Mutating a minibinder against a PRC-barrel protein

The target was a PRC-barrel domain-containing protein from Methylobacteriaceae, and the sequence used may be a single domain of it.

Target sequence: MSDAHMTSAPSHPFIESSRVEGTAVYDANGKQIGVIKRLVIEKVNGNVAYAVTSFRKFIGGSSESHTIPWSYLHYDLGLQGYRTNITEEQLHNAPEFSRRDDHLISGQEWELLAEYYAGPL

The binding site spanned a short helix, several strands and neighbouring loops, mixing charged side chains with small, glycine-rich patches. The binder was a helical miniprotein of 94 residues.

Starting binder: SEEELRRELLEIEPIRDLRRHLERAPDEDHFREAAIRNLRAALFEASMNESPIERRLLFEIAREVVEQQLRARGIDDPELRERVEALIREYEAQ

Backbone model:
Amino acid sequence: MSDAHMTSAPSHPFIESSRVEGTAVYDANGKQIGVIKRLVIEKVNGNVAYAVTSFRKFIGGSSESHTIPWSYLHYDLGLQGYRTNITEEQLHNAPEFSRRDDHLISGQEWELLAEYYAGPL
Amino acid sequence: SEEELRRELLEIEPIRDLRRHLERAPDEDHFREAAIRNLRAALFEASMNESPIERRLLFEIAREVVEQQLRARGIDDPELRERVEALIREYEAQ
């Protein structure tokens, strides 16, 4: 739950892409669960499609990458980072192609990923 | 050896990302902001490492990267240095 209303003074509506990289990702409870590694931008229209994010991992030695549709990351002024309602279970069960660090997903894979996070899966 | 392990850890993505963002900061204000943000990201990833030896080395490496970049730019900022040390202590305490 968040207060959608701004304070009496408007906050700055823009962020440089270089400042999005390295920004923390928090779960619904405000606990840090990840960090944004990079943004993937739709070539033609300039919209951010998704973020490649490092998340808490289940094996020693490394983090786990996940491709997260941008619409599921919401900037929280109080946390100075992005909040998501995506759960660890959803990340764990996400399609294998969305968990590869260096994979630029295809349009078909993008559609599957969007359905996964939107559906009752 | 620990020395060989340290050389490997210098090249992992969180450390390379930290170094890259600090090297590319266009001025001191961007550098100060990038240092805290990217150090936090690197320490977060390091804290998930199950090896106590690797965790310690990664914390040391992250500190050294920030200090090297401060020296390279000639930045003398005690407040930033205190924030850096406080952040490292935060992750060391967990």
């Amino acid at each position: 739950m968040s207060d959608a209303h701004m304070t009496s003074a408007p906050s700055h509506p823009f962020i440089e892409s270089s400042r999005v990289e390295g920004t923390a990702v928090y779960d619904a409870n405000g606990k840090q669960i990840g960090v944004i590694k990079r943004l993937v931008i739709e070539k033609v229209n300039g919209n951010v499609a998704y973020a490649v994010t490092s998340f808490r991992k289940f094996i020693g030695g490394s983090s786990e990458s996940h491709t997260i549709p941008w619409s599921y990351l919401h900037y929280d002024l109080g946390l100075q980072g992005y909040r998501t309602n995506i759960t660890e279970e959803q990340l764990h069960n996400a399609p294998e192609f969305s968990r590869r660090d260096d994979h630029l997903i295809s349009g078909q894979e993008w559609e599957l990923l969007a359905e996964y996070y939107a559906g009752p899966l | 050896s620990e020395e060989e392990l340290r050389r490997e850890l210098l090249e992992i993505e969180p450390i390379r990302d930290l170094r890259r963002h600090l090297e590319r900061a266009p001025d001191e204000d961007h550098f100060r902001e990038a240092a805290i943000r990217n150090l936090r990201a690197a320490l977060f990833e390091a804290s998930m490492n199950e090896s106590p030896i690797e965790r310690r080395l990664l914390f040391e490496i992250a500190r050294e990267v920030v200090e090297q970049q401060l020296r390279a730019r000639g930045i003398d900022d005690p407040e930033l240095r205190e924030r850096v040390e406080a952040l490292i202590r935060e992750y060391e305490a967990q």

All structures and outcomes here came from computational predictions of the complex, not from measurements.

At the start, the binder's third helix made most of the contacts, through Glu33, Arg37, Ala41, Phe44, Glu45 and Met48. Glu13 and His21 contributed from its second helix, and Tyr91 from its fifth. Each mutant was made from the working design, meaning the best so far, and compared with it.

1. With E33K, the modelled interface deteriorated. The binder's Glu33 had rested against the target's Arg19, whereas the mutant could not be placed on the target with confidence. Reversing the charge beside an arginine probably replaced attraction with repulsion, and the mutation was dropped.

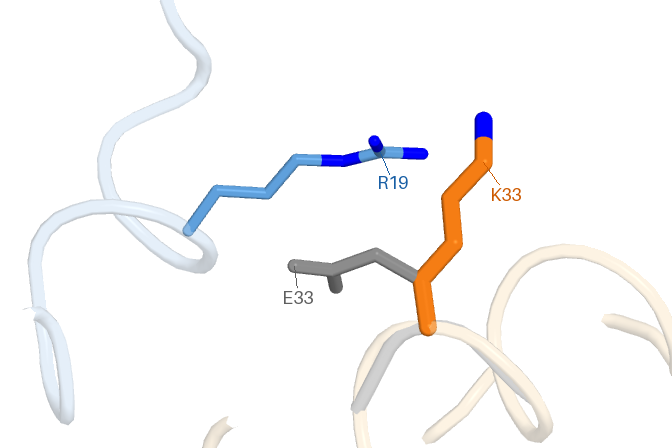
E33K beside target Arg19, with the mutant laid onto the earlier pose; in the close-ups the old side chain is gray, the new one orange and the target's residues blue. In every panel, a dashed line is a polar contact in that particular model; some don't hold up in repeat predictions, and the text doesn't count them.

2. A41L made the modelled interface deteriorate. The binder's Ala41 had sat against Gly22 and Val35 of the target, and with leucine the pose became uncertain. Alanine lets a helix approach another surface closely, so the larger, branched side chain may simply have lacked room. Ala41 stayed.

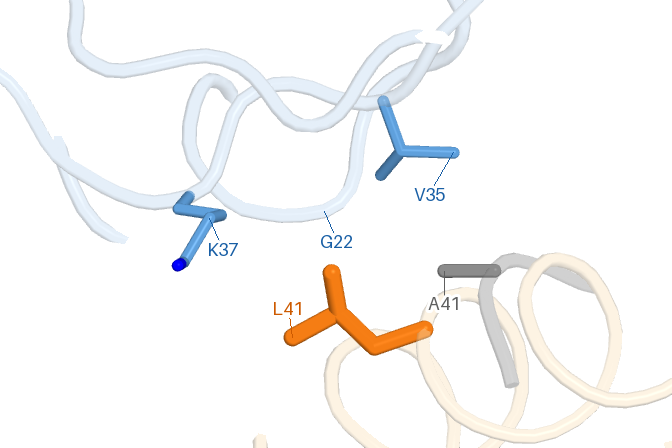
A41L with target Gly22, Val35 and Lys37.

3. The modelled interface deteriorated with N38E. The binder's Asn38 had only grazed the target's Glu21 and Gly22, yet the mutant had no dependable pose. A negative charge so near Glu21 was a plausible cause, and Asn38 was retained.

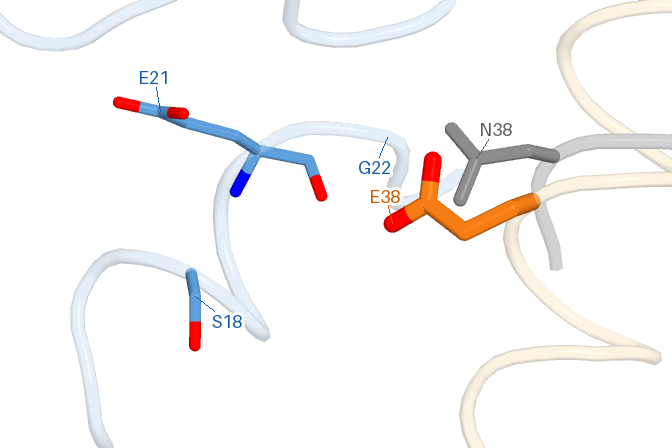
N38E with target Ser18, Glu21 and Gly22.

4. F44Y led to a deterioration of the modelled interface. The binder's Phe44 had lain across the target's Gln32, Ile33 and Gly34, while the tyrosine mutant could not be positioned reliably. Tyrosine adds only a hydroxyl, which may have been awkward to accommodate where a nonpolar ring edge had been. The mutation was discarded.

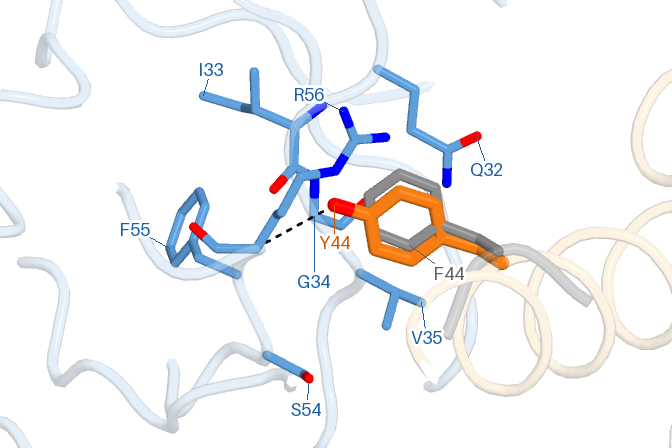
F44Y with target Gln32 to Val35 and Ser54 to Arg56.

5. After E13Q, the modelled interface deteriorated. The binder's Glu13 had formed a salt bridge with the target's Lys37, while also lying near the like-charged Asp101. Glutamine keeps the shape but removes the charge, and it left the pose in doubt. The attraction to Lys37 apparently mattered more than any repulsion from Asp101, and Glu13 stayed.

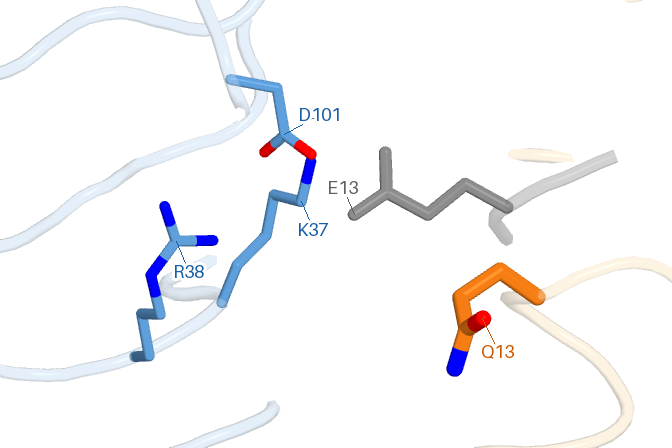
E13Q with target Lys37, Arg38 and Asp101.

6. With H30Y, the modelled interface improved. His30, on the binder's third helix, had hardly reached the target's Glu16 and Arg19. Tyrosine hydrogen-bonded to Ser18 and leaned against Arg19, suggesting that its longer reach, hydroxyl and flat ring suited the target's short helix. The binder's Arg37 also came close to Arg19, a pairing of like charges that did not cancel the gain. This mutant became the working design.

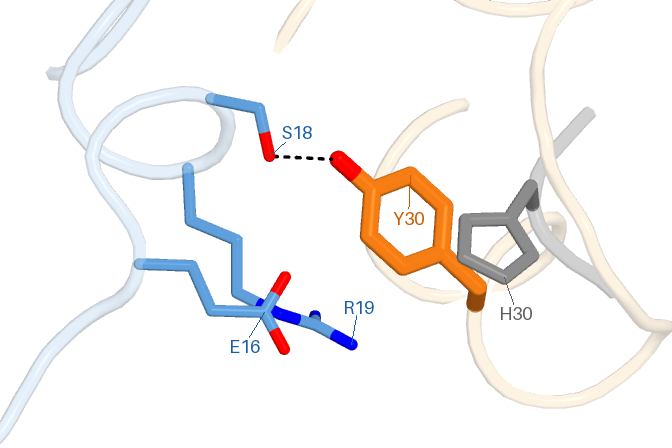
H30Y with target Glu16, Ser18 and Arg19.

7. M48Q caused the modelled interface to deteriorate. In the working design, the binder's Met48 touched the target's Arg56, Ser62 and Ser63, and glutamine touched the same residues, so the contacts alone did not explain the result. Methionine's nonpolar chain may have been easier to bury there than an amide, which gives up water without necessarily finding a new partner. Met48 was kept.

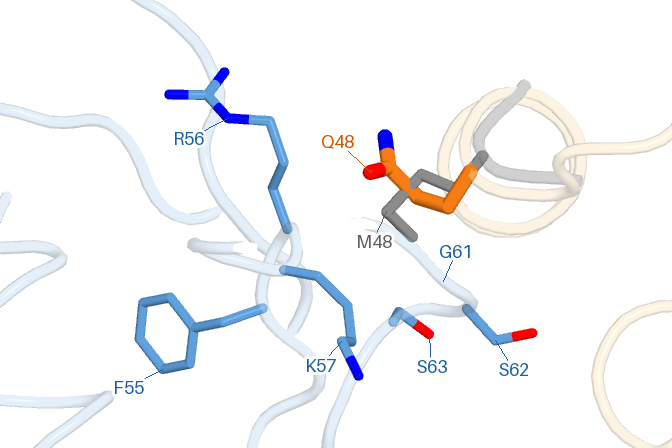
M48Q with target Phe55 to Lys57 and Gly61 to Ser63.

8. The modelled interface improved greatly with F44W. Tryptophan kept the binder's contacts with the target's Gln32, Ile33 and Gly34 and extended them to Val35, Phe55 and Arg56. Glycine has no side chain, so a broad ring can lie close over it, and the larger indole probably filled space that phenylalanine had left open. The close approach of binder Arg37 to target Arg19 also disappeared. The working design now carried H30Y and F44W.

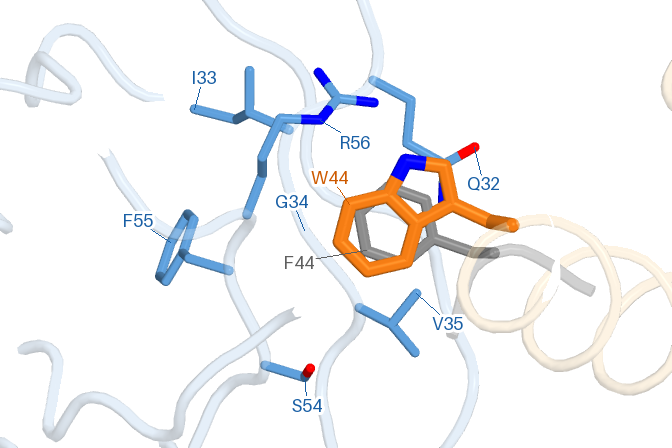
F44W with target Gln32 to Val35 and Ser54 to Arg56.

9. With M48K, the modelled interface deteriorated sharply. The binder's Met48 had still been nestled against the target's Arg56, Ser62 and Ser63, but lysine gave no trustworthy pose. Like glutamine, it put a polar group where a nonpolar one had been, and its positive charge beside Arg56 probably added repulsion. It was not carried forward.

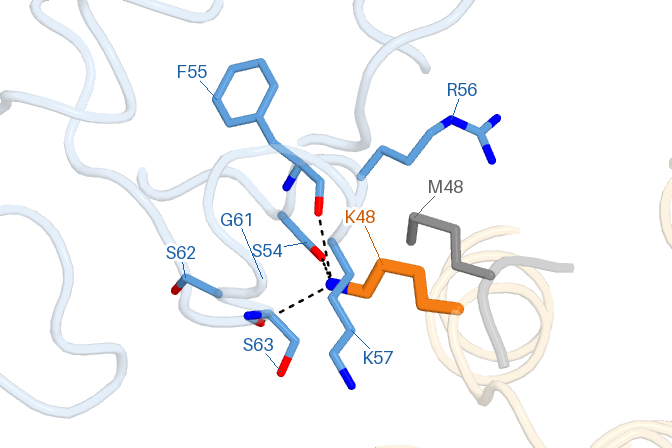
M48K with target Ser54 to Lys57 and Gly61 to Ser63.

10. E50W brought a large deterioration in the modelled interface. Glu50, in the binder loop after the third helix, had touched the target's Gly61, and with tryptophan the binder's placement became uncertain. A bulky ring may have fitted poorly where the two loops met, though that light contact hardly explained so large an effect. Glu50 remained.

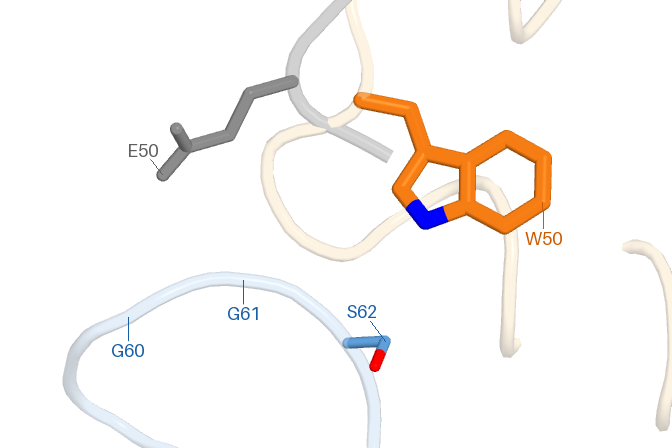
E50W with target Gly60, Gly61 and Ser62.

11. N38Q improved the modelled interface. Where the binder's Asn38 had only brushed the target's Glu21 and Gly22, glutamine formed a hydrogen bond to the backbone of Glu21. Its extra methylene presumably brought the amide within reach. Glutamate, tried earlier, has the same length but is negative and cannot donate a hydrogen bond, which would account for their different outcomes. Although the binder's His21 lost some close contact with Glu21, N38Q joined the working design.

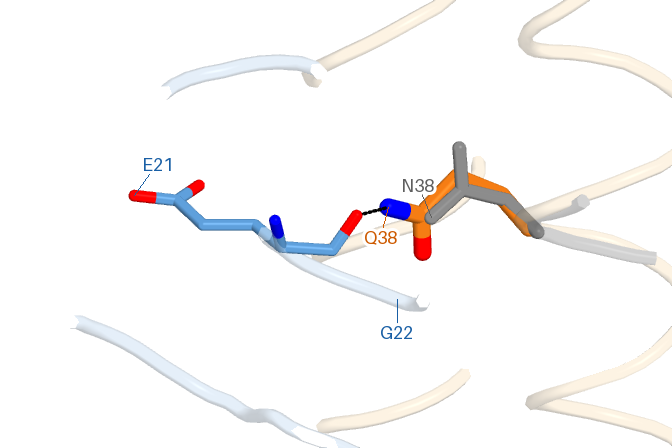
N38Q with target Glu21 and Gly22.

12. E50D left the modelled interface essentially unchanged. The shorter aspartate only skimmed the target's Gly61, which the binder's Glu50 had touched more fully. That contact therefore seemed to contribute little, at least while the side chain stayed acidic. With nothing gained, the working design kept Glu50.

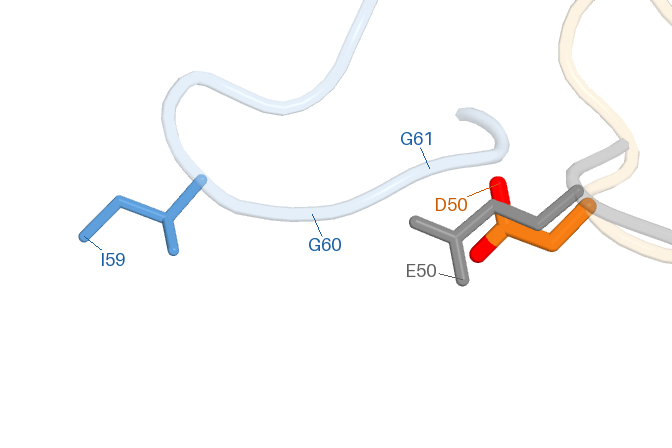
E50D with target Ile59, Gly60 and Gly61.

13. When E50W was made again, now alongside Gln38, the modelled interface deteriorated. The binder's contact with target Gly61 was lost, and tryptophan found no lasting partner. Since aspartate had weakened that contact harmlessly, the cause more likely lay in the ring's bulk or the missing negative charge. The mutation was set aside.

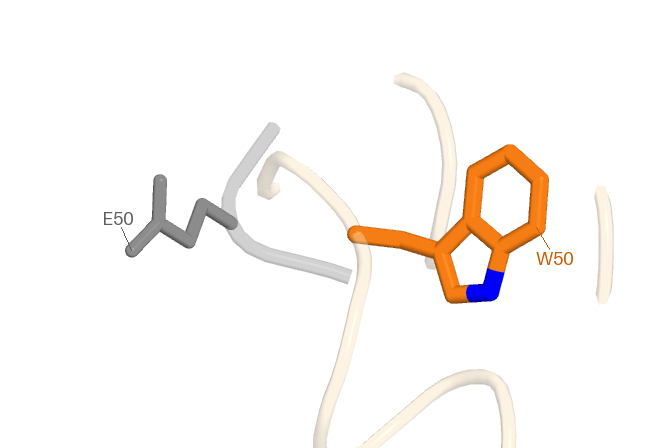
E50W with the previous binder laid onto the new pose and no target residue near enough to draw.

14. With I53R, the modelled interface stayed about the same. Neither isoleucine nor arginine at this position in the binder's fourth helix made persistent contact with the target. That was probably why such a marked change in chemistry mattered so little, and Ile53 was left in place.

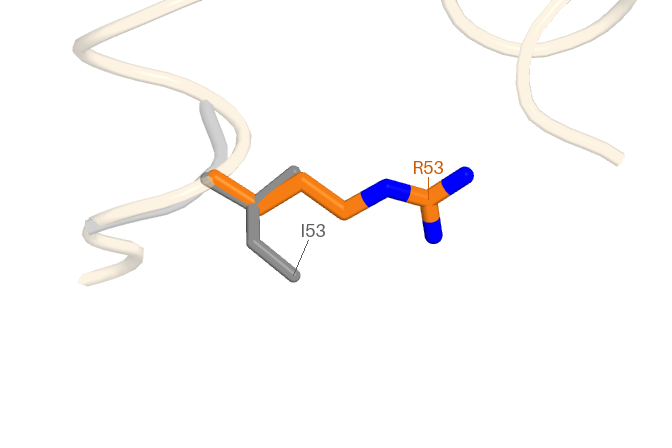
I53R, with no target residue near enough to draw.

15. The modelled interface deteriorated with H21F. The binder's His21 had rested against the target's Ser18 and hydrogen-bonded to Glu21. Phenylalanine touched Glu21 but, lacking ring nitrogens, could not make that bond. A neighbouring salt bridge from binder Arg20 to Glu21 vanished too, suggesting that histidine supported a small polar network around this glutamate. His21 was retained.

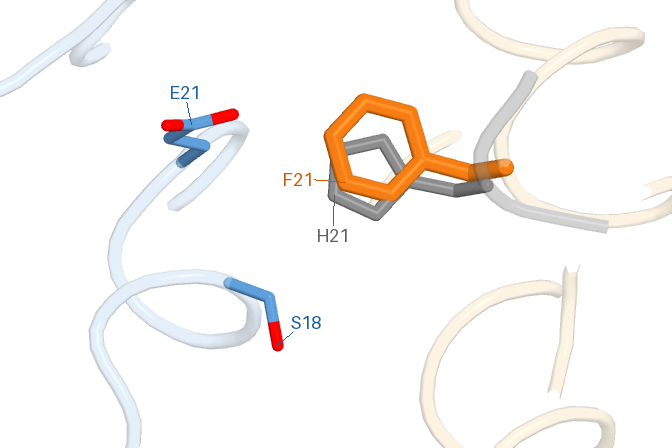
H21F with target Ser18 and Glu21.

16. W44Y made the modelled interface deteriorate severely. Tyrosine still covered the target's Gln32 through Val35 and added a hydrogen bond to the backbone of Ile33, while the binder's Ala41 gained contact with Gly22. However, the tryptophan's contacts with Phe55 and Arg56 were gone. Tyrosine had also fared worse than phenylalanine, so this patch seemed to reward broad, largely nonpolar coverage more than a hydroxyl. Trp44 stayed.

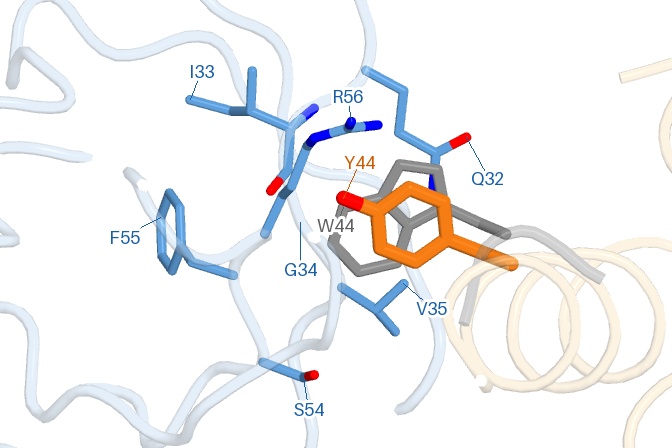
W44Y with target Gln32 to Val35 and Ser54 to Arg56.

The best design overall was mutant 11, carrying H30Y, N38Q and F44W. Its modelled interface was much improved over the starting one and was predicted with confidence.

Final binder: SEEELRRELLEIEPIRDLRRHLERAPDEDYFREAAIRQLRAALWEASMNESPIERRLLFEIAREVVEQQLRARGIDDPELRERVEALIREYEAQ

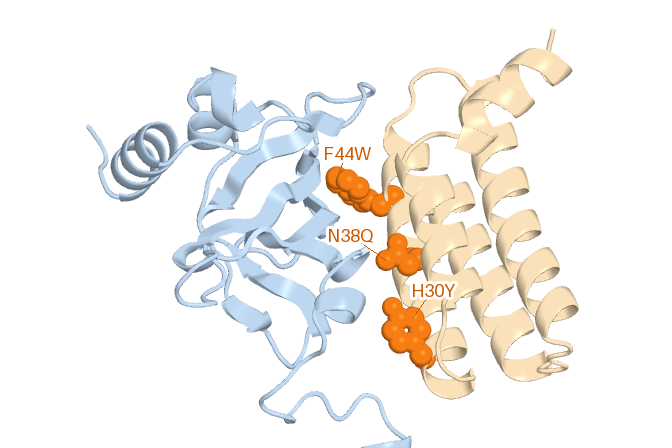
The whole final complex, with the target pale blue, the binder pale orange and the side chains that differ from the start as orange spheres.

For this target, the predictions favored an interface built on the binder's third helix. Tryptophan at position 44 gave the largest gain, spanning the target's Gln32 to Val35 and reaching Phe55 and Arg56. On either side, the models preferred a small alanine at 41, against target Val35, and a flexible, nonpolar methionine at 48, against target Arg56 and Ser63.

Around the target's Ser18, Arg19 and Glu21, they favored well-placed polar groups on the binder: tyrosine at 30, a neutral glutamine at 38 and histidine at 21, next to the salt bridge from Arg20. Glutamates at 13 and 33 suited the target's Lys37 and Arg19, each forming a salt bridge in the final model. The binder's Arg37 hydrogen-bonded to the target's backbone, Glu45 to Ser54 and Ser63, and Tyr91 to Gln32, but these positions, like Arg20, were never varied.

The predictions disfavored lysine facing the target's arginines at binder positions 33 and 48, a negative charge at 38, and loss of the charge at 13. They also argued against bulk at 41 and 50, tyrosine at 44, a polar amide at 48 and a ring unable to hydrogen-bond at 21. Either acidic residue served at 50, and position 53 appeared to matter little.